The starting design is a 66-residue minibinder against a universal stress protein from the FCB group of bacteria.

Target sequence: MAYKKILIAVDSSEYSMKAAKKGLELAHQLGAKAALLFVIEKSKAFGNVDAGITHEQALIVLKKEAEQTLDELAEMYNGNELMKFMPEGNPEEDILKNAQNWKANLLVLGTHGRTGLKHLLMGSVAERVMRHSDIPVMMVS

Starting binder sequence: QSKLEELRELAEYVAQNPPFRSDDSDPIVFVLPKEGDISFFLLLDPDGNVIEVTLRVDDDDDDDDD

Structure prediction before any mutation:
Amino acid sequence: MAYKKILIAVDSSEYSMKAAKKGLELAHQLGAKAALLFVIEKSKAFGNVDAGITHEQALIVLKKEAEQTLDELAEMYNGNELMKFMPEGNPEEDILKNAQNWKANLLVLGTHGRTGLKHLLMGSVAERVMRHSDIPVMMVS
Amino acid sequence: QSKLEELRELAEYVAQNPPFRSDDSDPIVFVLPKEGDISFFLLLDPDGNVIEVTLRVDDDDDDDDD
Repeated sequence: MAYKKILIAVDSSEYSMKAAKKGLELAHQLGAKAALLFVIEKSKAFGNVDAGITHEQALIVLKKEAEQTLDELAEMYNGNELMKFMPEGNPEEDILKNAQNWKANLLVLGTHGRTGLKHLLMGSVAERVMRHSDIPVMMVS
Repeated sequence: QSKLEELRELAEYVAQNPPFRSDDSDPIVFVLPKEGDISFFLLLDPDGNVIEVTLRVDDDDDDDDD
């Protein structure tokens, strides 16, 4: 098999964790190098002035969530070396950028949809990544 | 020609190894990078068959049924 470097995009959702587990299993059985990518969306770091929560404090919480999510997945991985990436940015842009920079051969994504091809394509992140990816994409639901 | 065949080999491998398949009826989908206005998808059905779907991609392929 030509797939030697597999990049797995994750967030903390159950569908994303399911996809990541399958991606890690595939990498292990193929003897491929695996990388986990959690894009930290700064736009989701909502502050709350009334509660004394700043944008930066909310961002720290998002970073801890990313670390915890990746650590949980890394604990179950029985393969070789596992890379972890946690860039701050936009999921669509940073998934594609990291796949190119790390020279991945396969990209693994989870989708929210559980029905037909039409519903798989309605996810905005997954749809944009598929449309612009230079490498094959494995969509797991 | 070899890119699609390589991806089909991966899809066949996944289809033959049940731990990778979804336990749901929803398929795992493999997407080949678009060439021109043509995209290829490989769908795994619940029985482990690999189904090839070809779509013509253009400017207005959004679903906008309201």

The binder's first helix lays L7, L10 and Y13 on a largely nonpolar patch that includes target Y3, L26, L30 and L106, while binder F20 reaches from a loop to target E25, L26 and Q29. Its first strand pairs with a target strand, binder V29 and V31 making backbone hydrogen bonds to target M139 and V137. Binder I28 and F30 cover target M138, and binder P33 meets the target's D134–P136 loop. All structures and binding effects described here come from a predictive model, not from experiments.

The first variant, L10V/P33L/D61L, comes out far behind the starting design in the prediction. It shortens binder L10 on the nonpolar patch, replaces the proline beside target P136 and removes the charge that pairs with target R131. The model cannot place this binder reliably, so the three effects stay entangled.

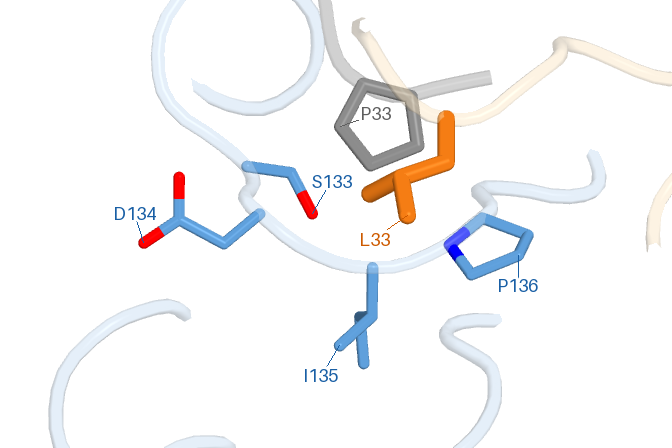
P33L beside target S133–P136, with the old side chain gray, the new one orange and target residues blue. The close-ups each come from a single predicted structure, whose polar contacts are dashed; the text counts only contacts that most of the models share.

With K3P/P27L, predicted affinity rises. Binder P27 only grazes target S141, whereas L27 makes a backbone hydrogen bond with it. Leucine has the backbone NH that proline lacks, which may extend the strand pairing, although the binder's new P3 also brushes target Y3. This variant becomes the parent sequence, the one on which further mutations are made.

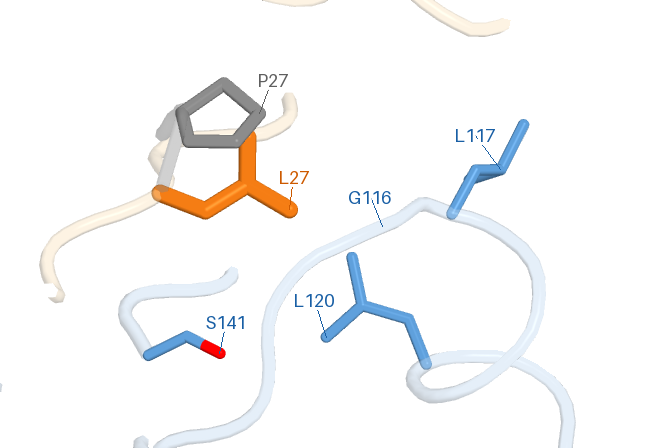
P27L with target G116, L117, L120 and S141.

P3L/F30K is predicted to be severely damaging. In the parent sequence, binder F30 rests against target M138, and the variant has no dependable placement. A charged lysine probably suits that methionine surface poorly, though the helix mutation could contribute.

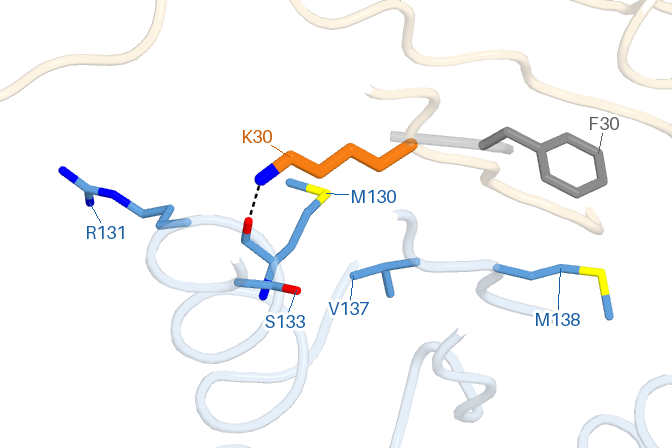
F30K near target M130, V137 and M138.

V29W/P33W is much less likely to bind, by the model. Binder position 29 loses its backbone bond to target M139 and instead meets target K22, M138 and V140, while binder W33 leaves the target loop that proline touched. The whole binder shifts, suggesting that the original arrangement cannot accommodate both bulky rings.

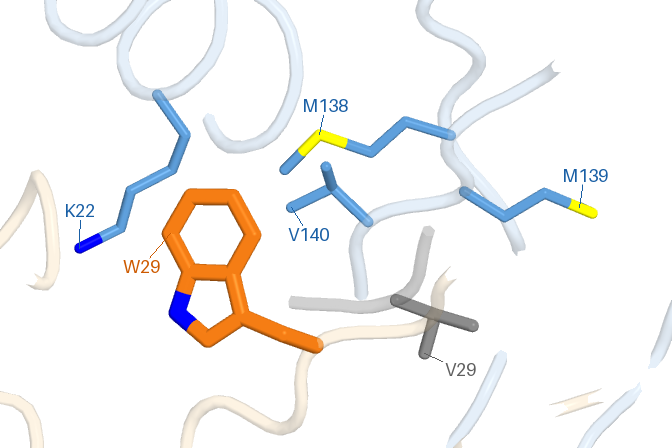
V29W near target K22 and M138–V140, with the old binder overlaid on the new pose.

Predicted affinity falls steeply for F20L/S25G/K34E, and no reliable complex emerges. Beforehand, binder F20 lies against the target helix, binder K34 skims target R131, and binder S25 has no stable partner. Altered packing, reversed charge or a loop loosened by glycine could each matter.

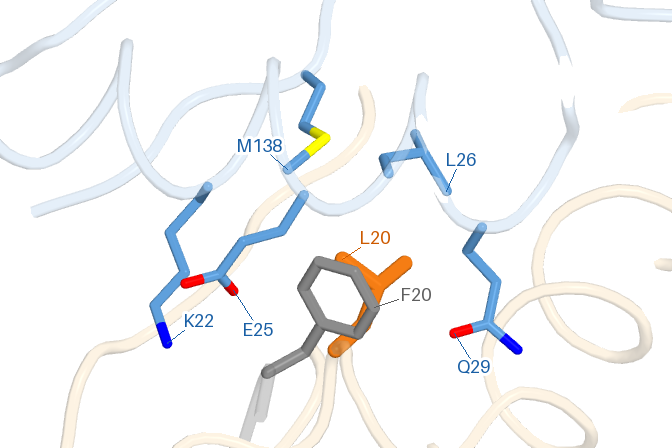
F20L among target K22, E25, L26 and Q29.

L7F/I28A lands far behind in the prediction. In the parent sequence, L7 contacts target Y3 and P136, and binder I28 covers target M138. Enlarging one side chain while trimming the other may spoil the nonpolar fit, but there is no trustworthy pose to check this against.

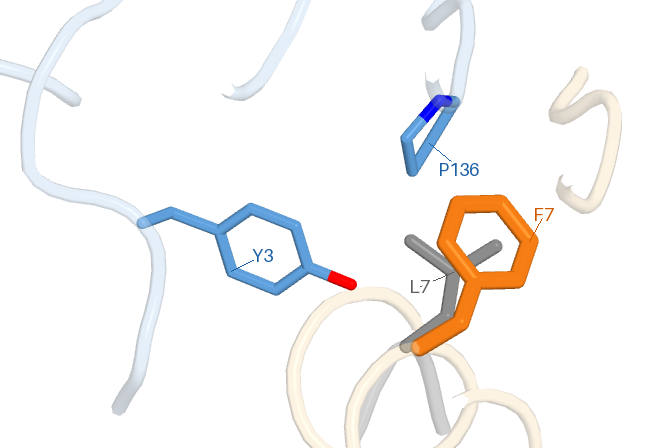
L7F beside target Y3 and P136.

E6Q/Y13F/P19V is predicted to be advantageous. Without its hydroxyl, binder residue 13 gives up a hydrogen bond to target Q29 but nestles among target M1, L26, Q29 and L30, a mostly greasy setting that plausibly suits phenylalanine. Binder V19 settles against target E25, and binder Q6 keeps a light touch on target A2 and Y3. All three mutations enter the parent sequence, their individual shares unknown.

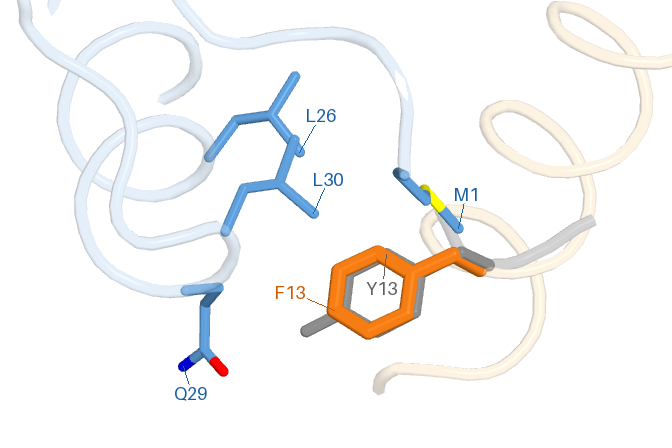
Y13F among target M1, L26, Q29 and L30.

For L10I/P33V/D62E, predicted affinity drops sharply. The binder moves, and its three mutated positions lose their respective partners: the patch around target L26, the target D134–P136 loop and target R131. The substitutions look mild, but isoleucine branches closer to the backbone than leucine and may fit this helix site badly.

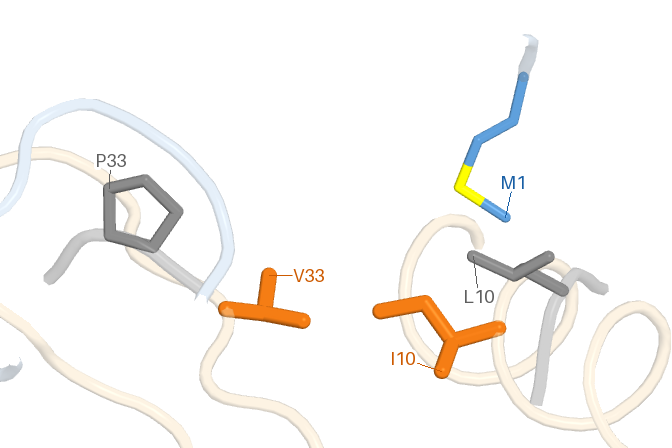
L10I and P33V with target M1, the old binder overlaid on the new pose.

The model rates D26K/L43I much less likely to bind. Both new residues gain contacts, K26 a backbone bond to target S141 and I43 a nonpolar contact with target L117. Yet the binder shifts, and its L7 and L10 let go of target Y3. The local gains apparently fail to repay the disturbance to the helix.

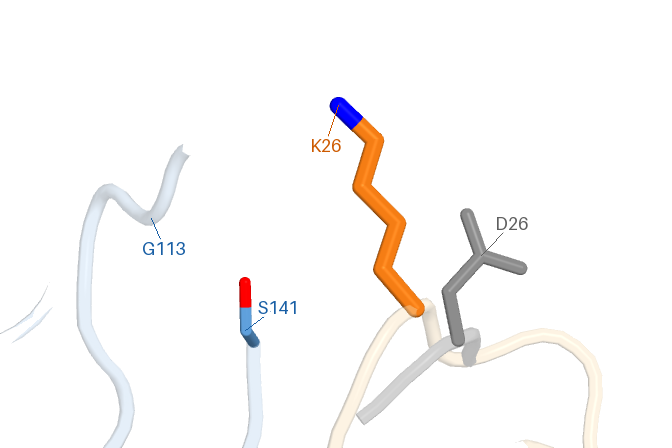
D26K near target G113 and S141.

S25D/V29I comes out behind in the prediction. Binder I29 keeps the backbone bond to target M139 and adds contacts with target L117 and L120, but binder D25 loses serine's hydrogen bond to target K22. The binder again repositions, parting its L7 from target Y3 and P136, which may outweigh the added packing.

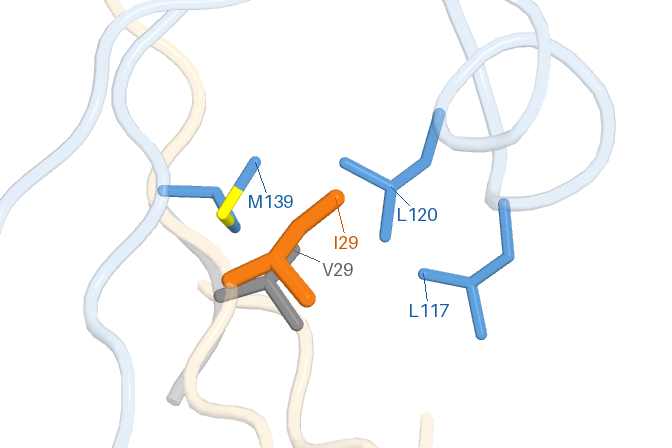
V29I with target L117, L120 and M139.

F13L/F20W/F30M is predicted to do heavy damage. It changes three binder phenylalanines that together cover target L26, its neighbors and M138, and the model finds no convincing complex. All the replacements are hydrophobic, so shape probably matters as well as greasiness.

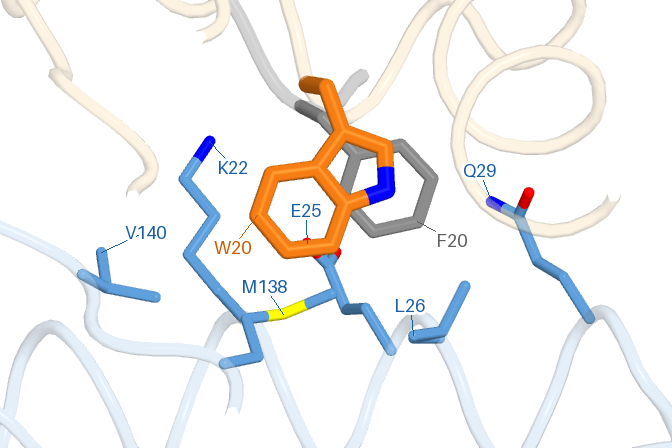
F20W among target K22, E25, L26 and Q29.

Q6V/D23Y/V29I brings a large fall in predicted affinity. Binder V6 makes only a glancing contact, as glutamine did, and binder Y23 loses aspartate's faint touch on target K18. Binder I29 reaches target L120, but the helix suffers: L7 releases target Y3 and P136, and L10 releases target L26. Both variants carrying V29I thus lose helix contacts, though neither isolates it.

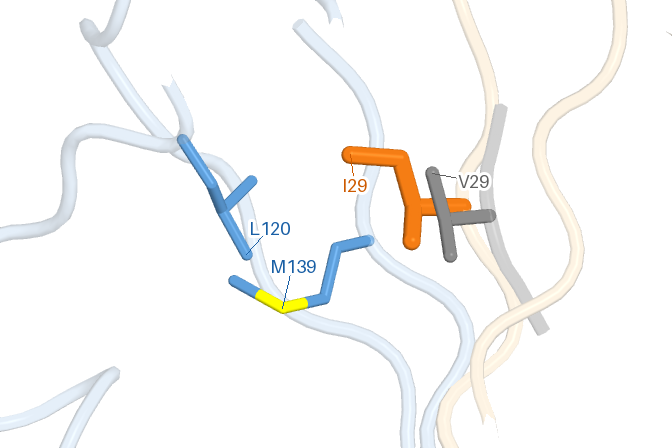
V29I beside target L120 and M139.

V19E/F20L/P33N is predicted to be tolerated, leaving the design about level. Binder L20 preserves the backbone bond to target K22 and the contacts with target E25 and L26. Binder N33 trades proline's packing for hydrogen bonds to the backbone of target M130 and S133. Binder E19 bonds to target Q29 but approaches the like-charged target E25, effects that may cancel. The parent sequence is retained.

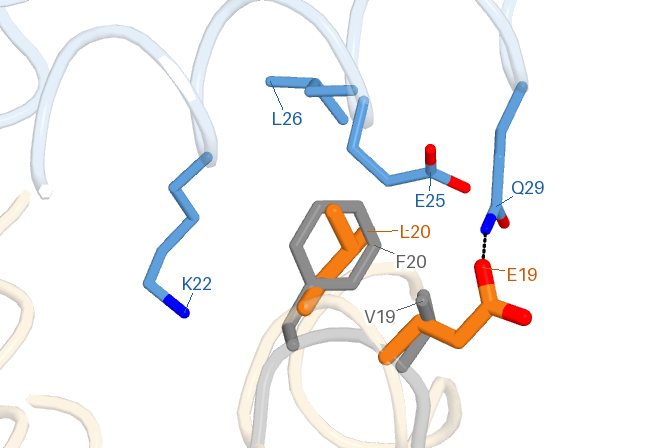
F20L and V19E with target K22, E25, L26 and Q29.

D26Y/V29R trails far behind in the prediction. Binder Y26 gains contacts with target K18, K22 and V140, and binder R29 keeps the backbone bond to target M139. Meanwhile binder L7 loses target Y3 and P136, and binder L10 loses target L26. Once more, new contacts seem to come at the helix's expense.

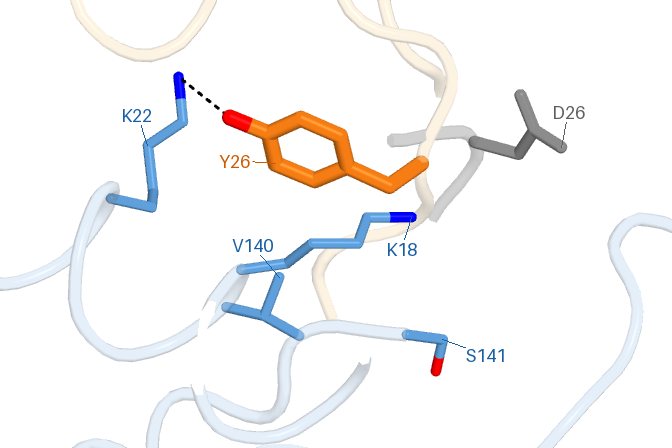
D26Y among target K18, K22, V140 and S141.

R21L/V57K is more likely to bind, by the model, and becomes the parent sequence. Neither loop position holds a lasting contact with the target before or after. Elsewhere, target Q29 gains a hydrogen bond from binder N17 and a contact from binder F20. An indirect effect on loop shape is possible, but the mutated residues' own contacts do not explain the gain.

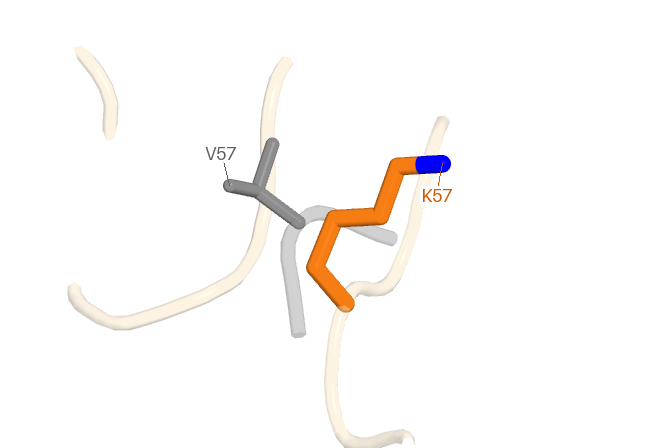
V57K, with no target residue close enough to draw.

Predicted affinity is essentially unchanged by P3L/F20L/P33N, which is not carried forward. Binder L3 brushes target Y3 as proline did, binder L20 still lies against target E25 and L26, and binder N33 again bonds to the target backbone. This tolerance suggests that the earlier losses involving P3L or F20L owed more to their companion mutations.

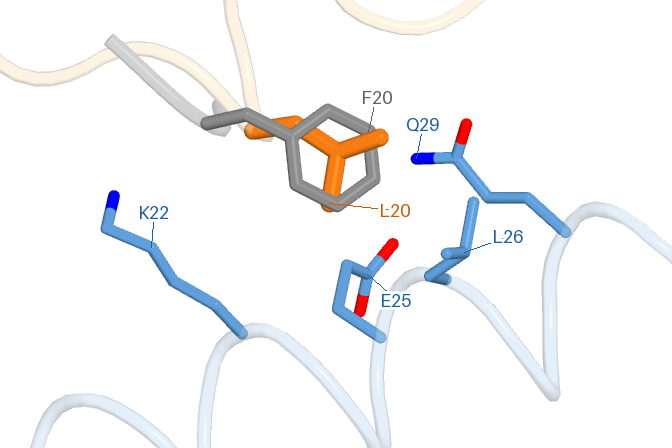
F20L beside target K22, E25, L26 and Q29.

Q1P/S25G is strongly damaging in the prediction. Binder position 1 has no steady partner either way, and binder S25 only skims target K18 and S141. In the variant those touches vanish, the binder shifts, and its helix loses contacts with target M1, A2 and Y3. Serine may help hold the loop in a useful shape.

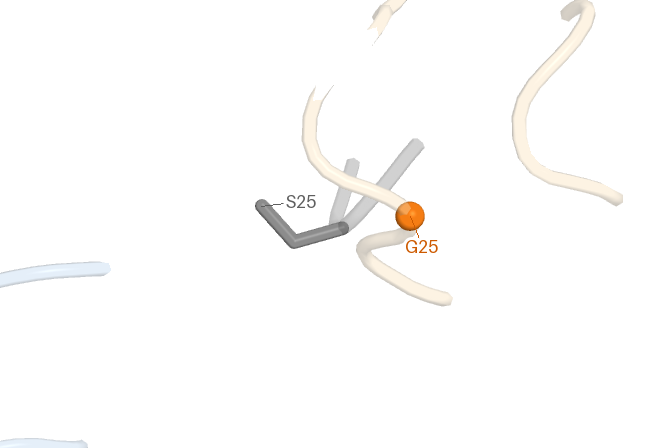
S25G with the old binder overlaid on the new pose and no target residue near enough to draw.

With S25A/F41M, predicted affinity falls. Binder A25 grazes target R114 in place of K18 and S141, binder M41 loses a marginal contact with target M130, and binder L10 parts from target M1. These small changes explain little, though the result again fits a structural role for the serine.

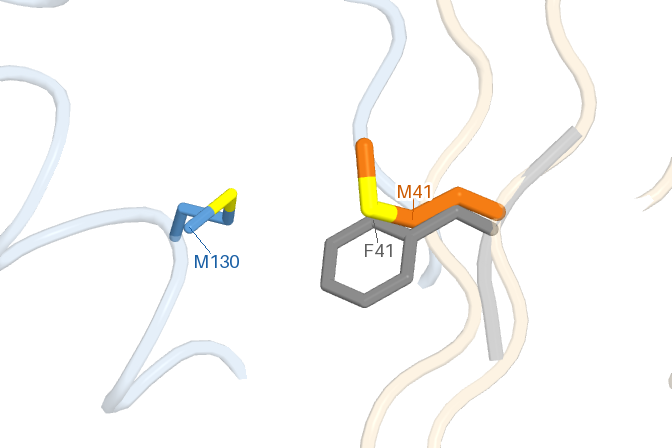
F41M near target M130.

F30Y/P33K comes out far behind by the model. Binder Y30 still covers target M138, while binder K33 contacts target S133 instead of D134–P136. Lysine neither keeps proline's packing nor makes asparagine's hydrogen bonds, which may be costly, as may a hydroxyl on the ring beside the methionine.

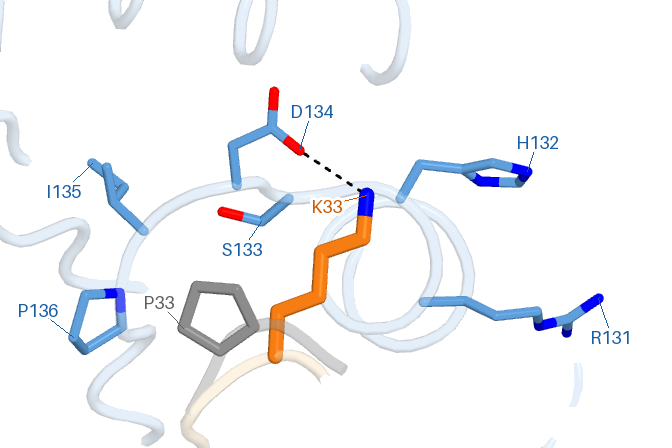
P33K alongside target R131–P136.

The best design overall is therefore the parent sequence carrying K3P/E6Q/Y13F/P19V/R21L/P27L/V57K. It is far ahead of the start in the prediction, and its interface is modelled with confidence.

Final binder sequence: QSPLEQLRELAEFVAQNPVFLSDDSDLIVFVLPKEGDISFFLLLDPDGNVIEVTLRKDDDDDDDDD

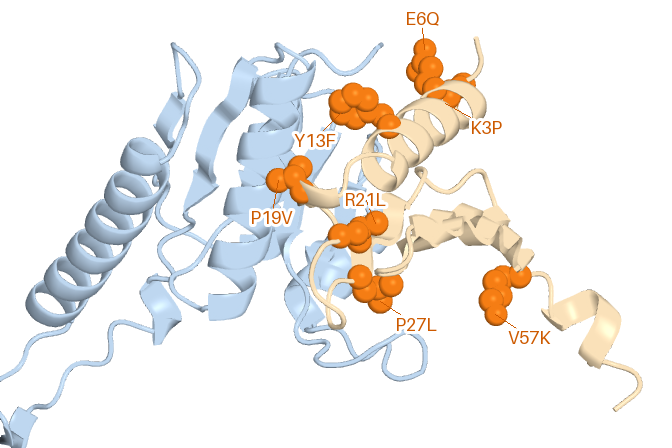
The final complex, with the target pale blue, the binder pale orange and side chains that differ from the start as orange spheres.

The predictions favor a binder that holds this target with a helix and a strand at once. On the helix, they favor leucines at 7 and 10 and phenylalanine at 13, facing the patch formed by target M1, Y3, L26, L30 and L106. On the strand, binder L27, V29 and V31 supply backbone bonds to target S141, M139 and V137, while nonpolar binder I28 and F30 cover target M138.

In the binder's loops, position 20 accepts phenylalanine or leucine, and position 33 accepts proline or a hydrogen-bonding asparagine. The model also favors keeping binder S25 and the acidic D26, which ends up forming salt bridges with target K18 and K22.

Because mutations come in groups, the cautions are inferences. The predictions argue against replacing binder S25, placing beta-branched residues at 10, enlarging V29 or putting polar groups at 30. Above all, they disfavor new contacts that come with loosening the helix from target Y3.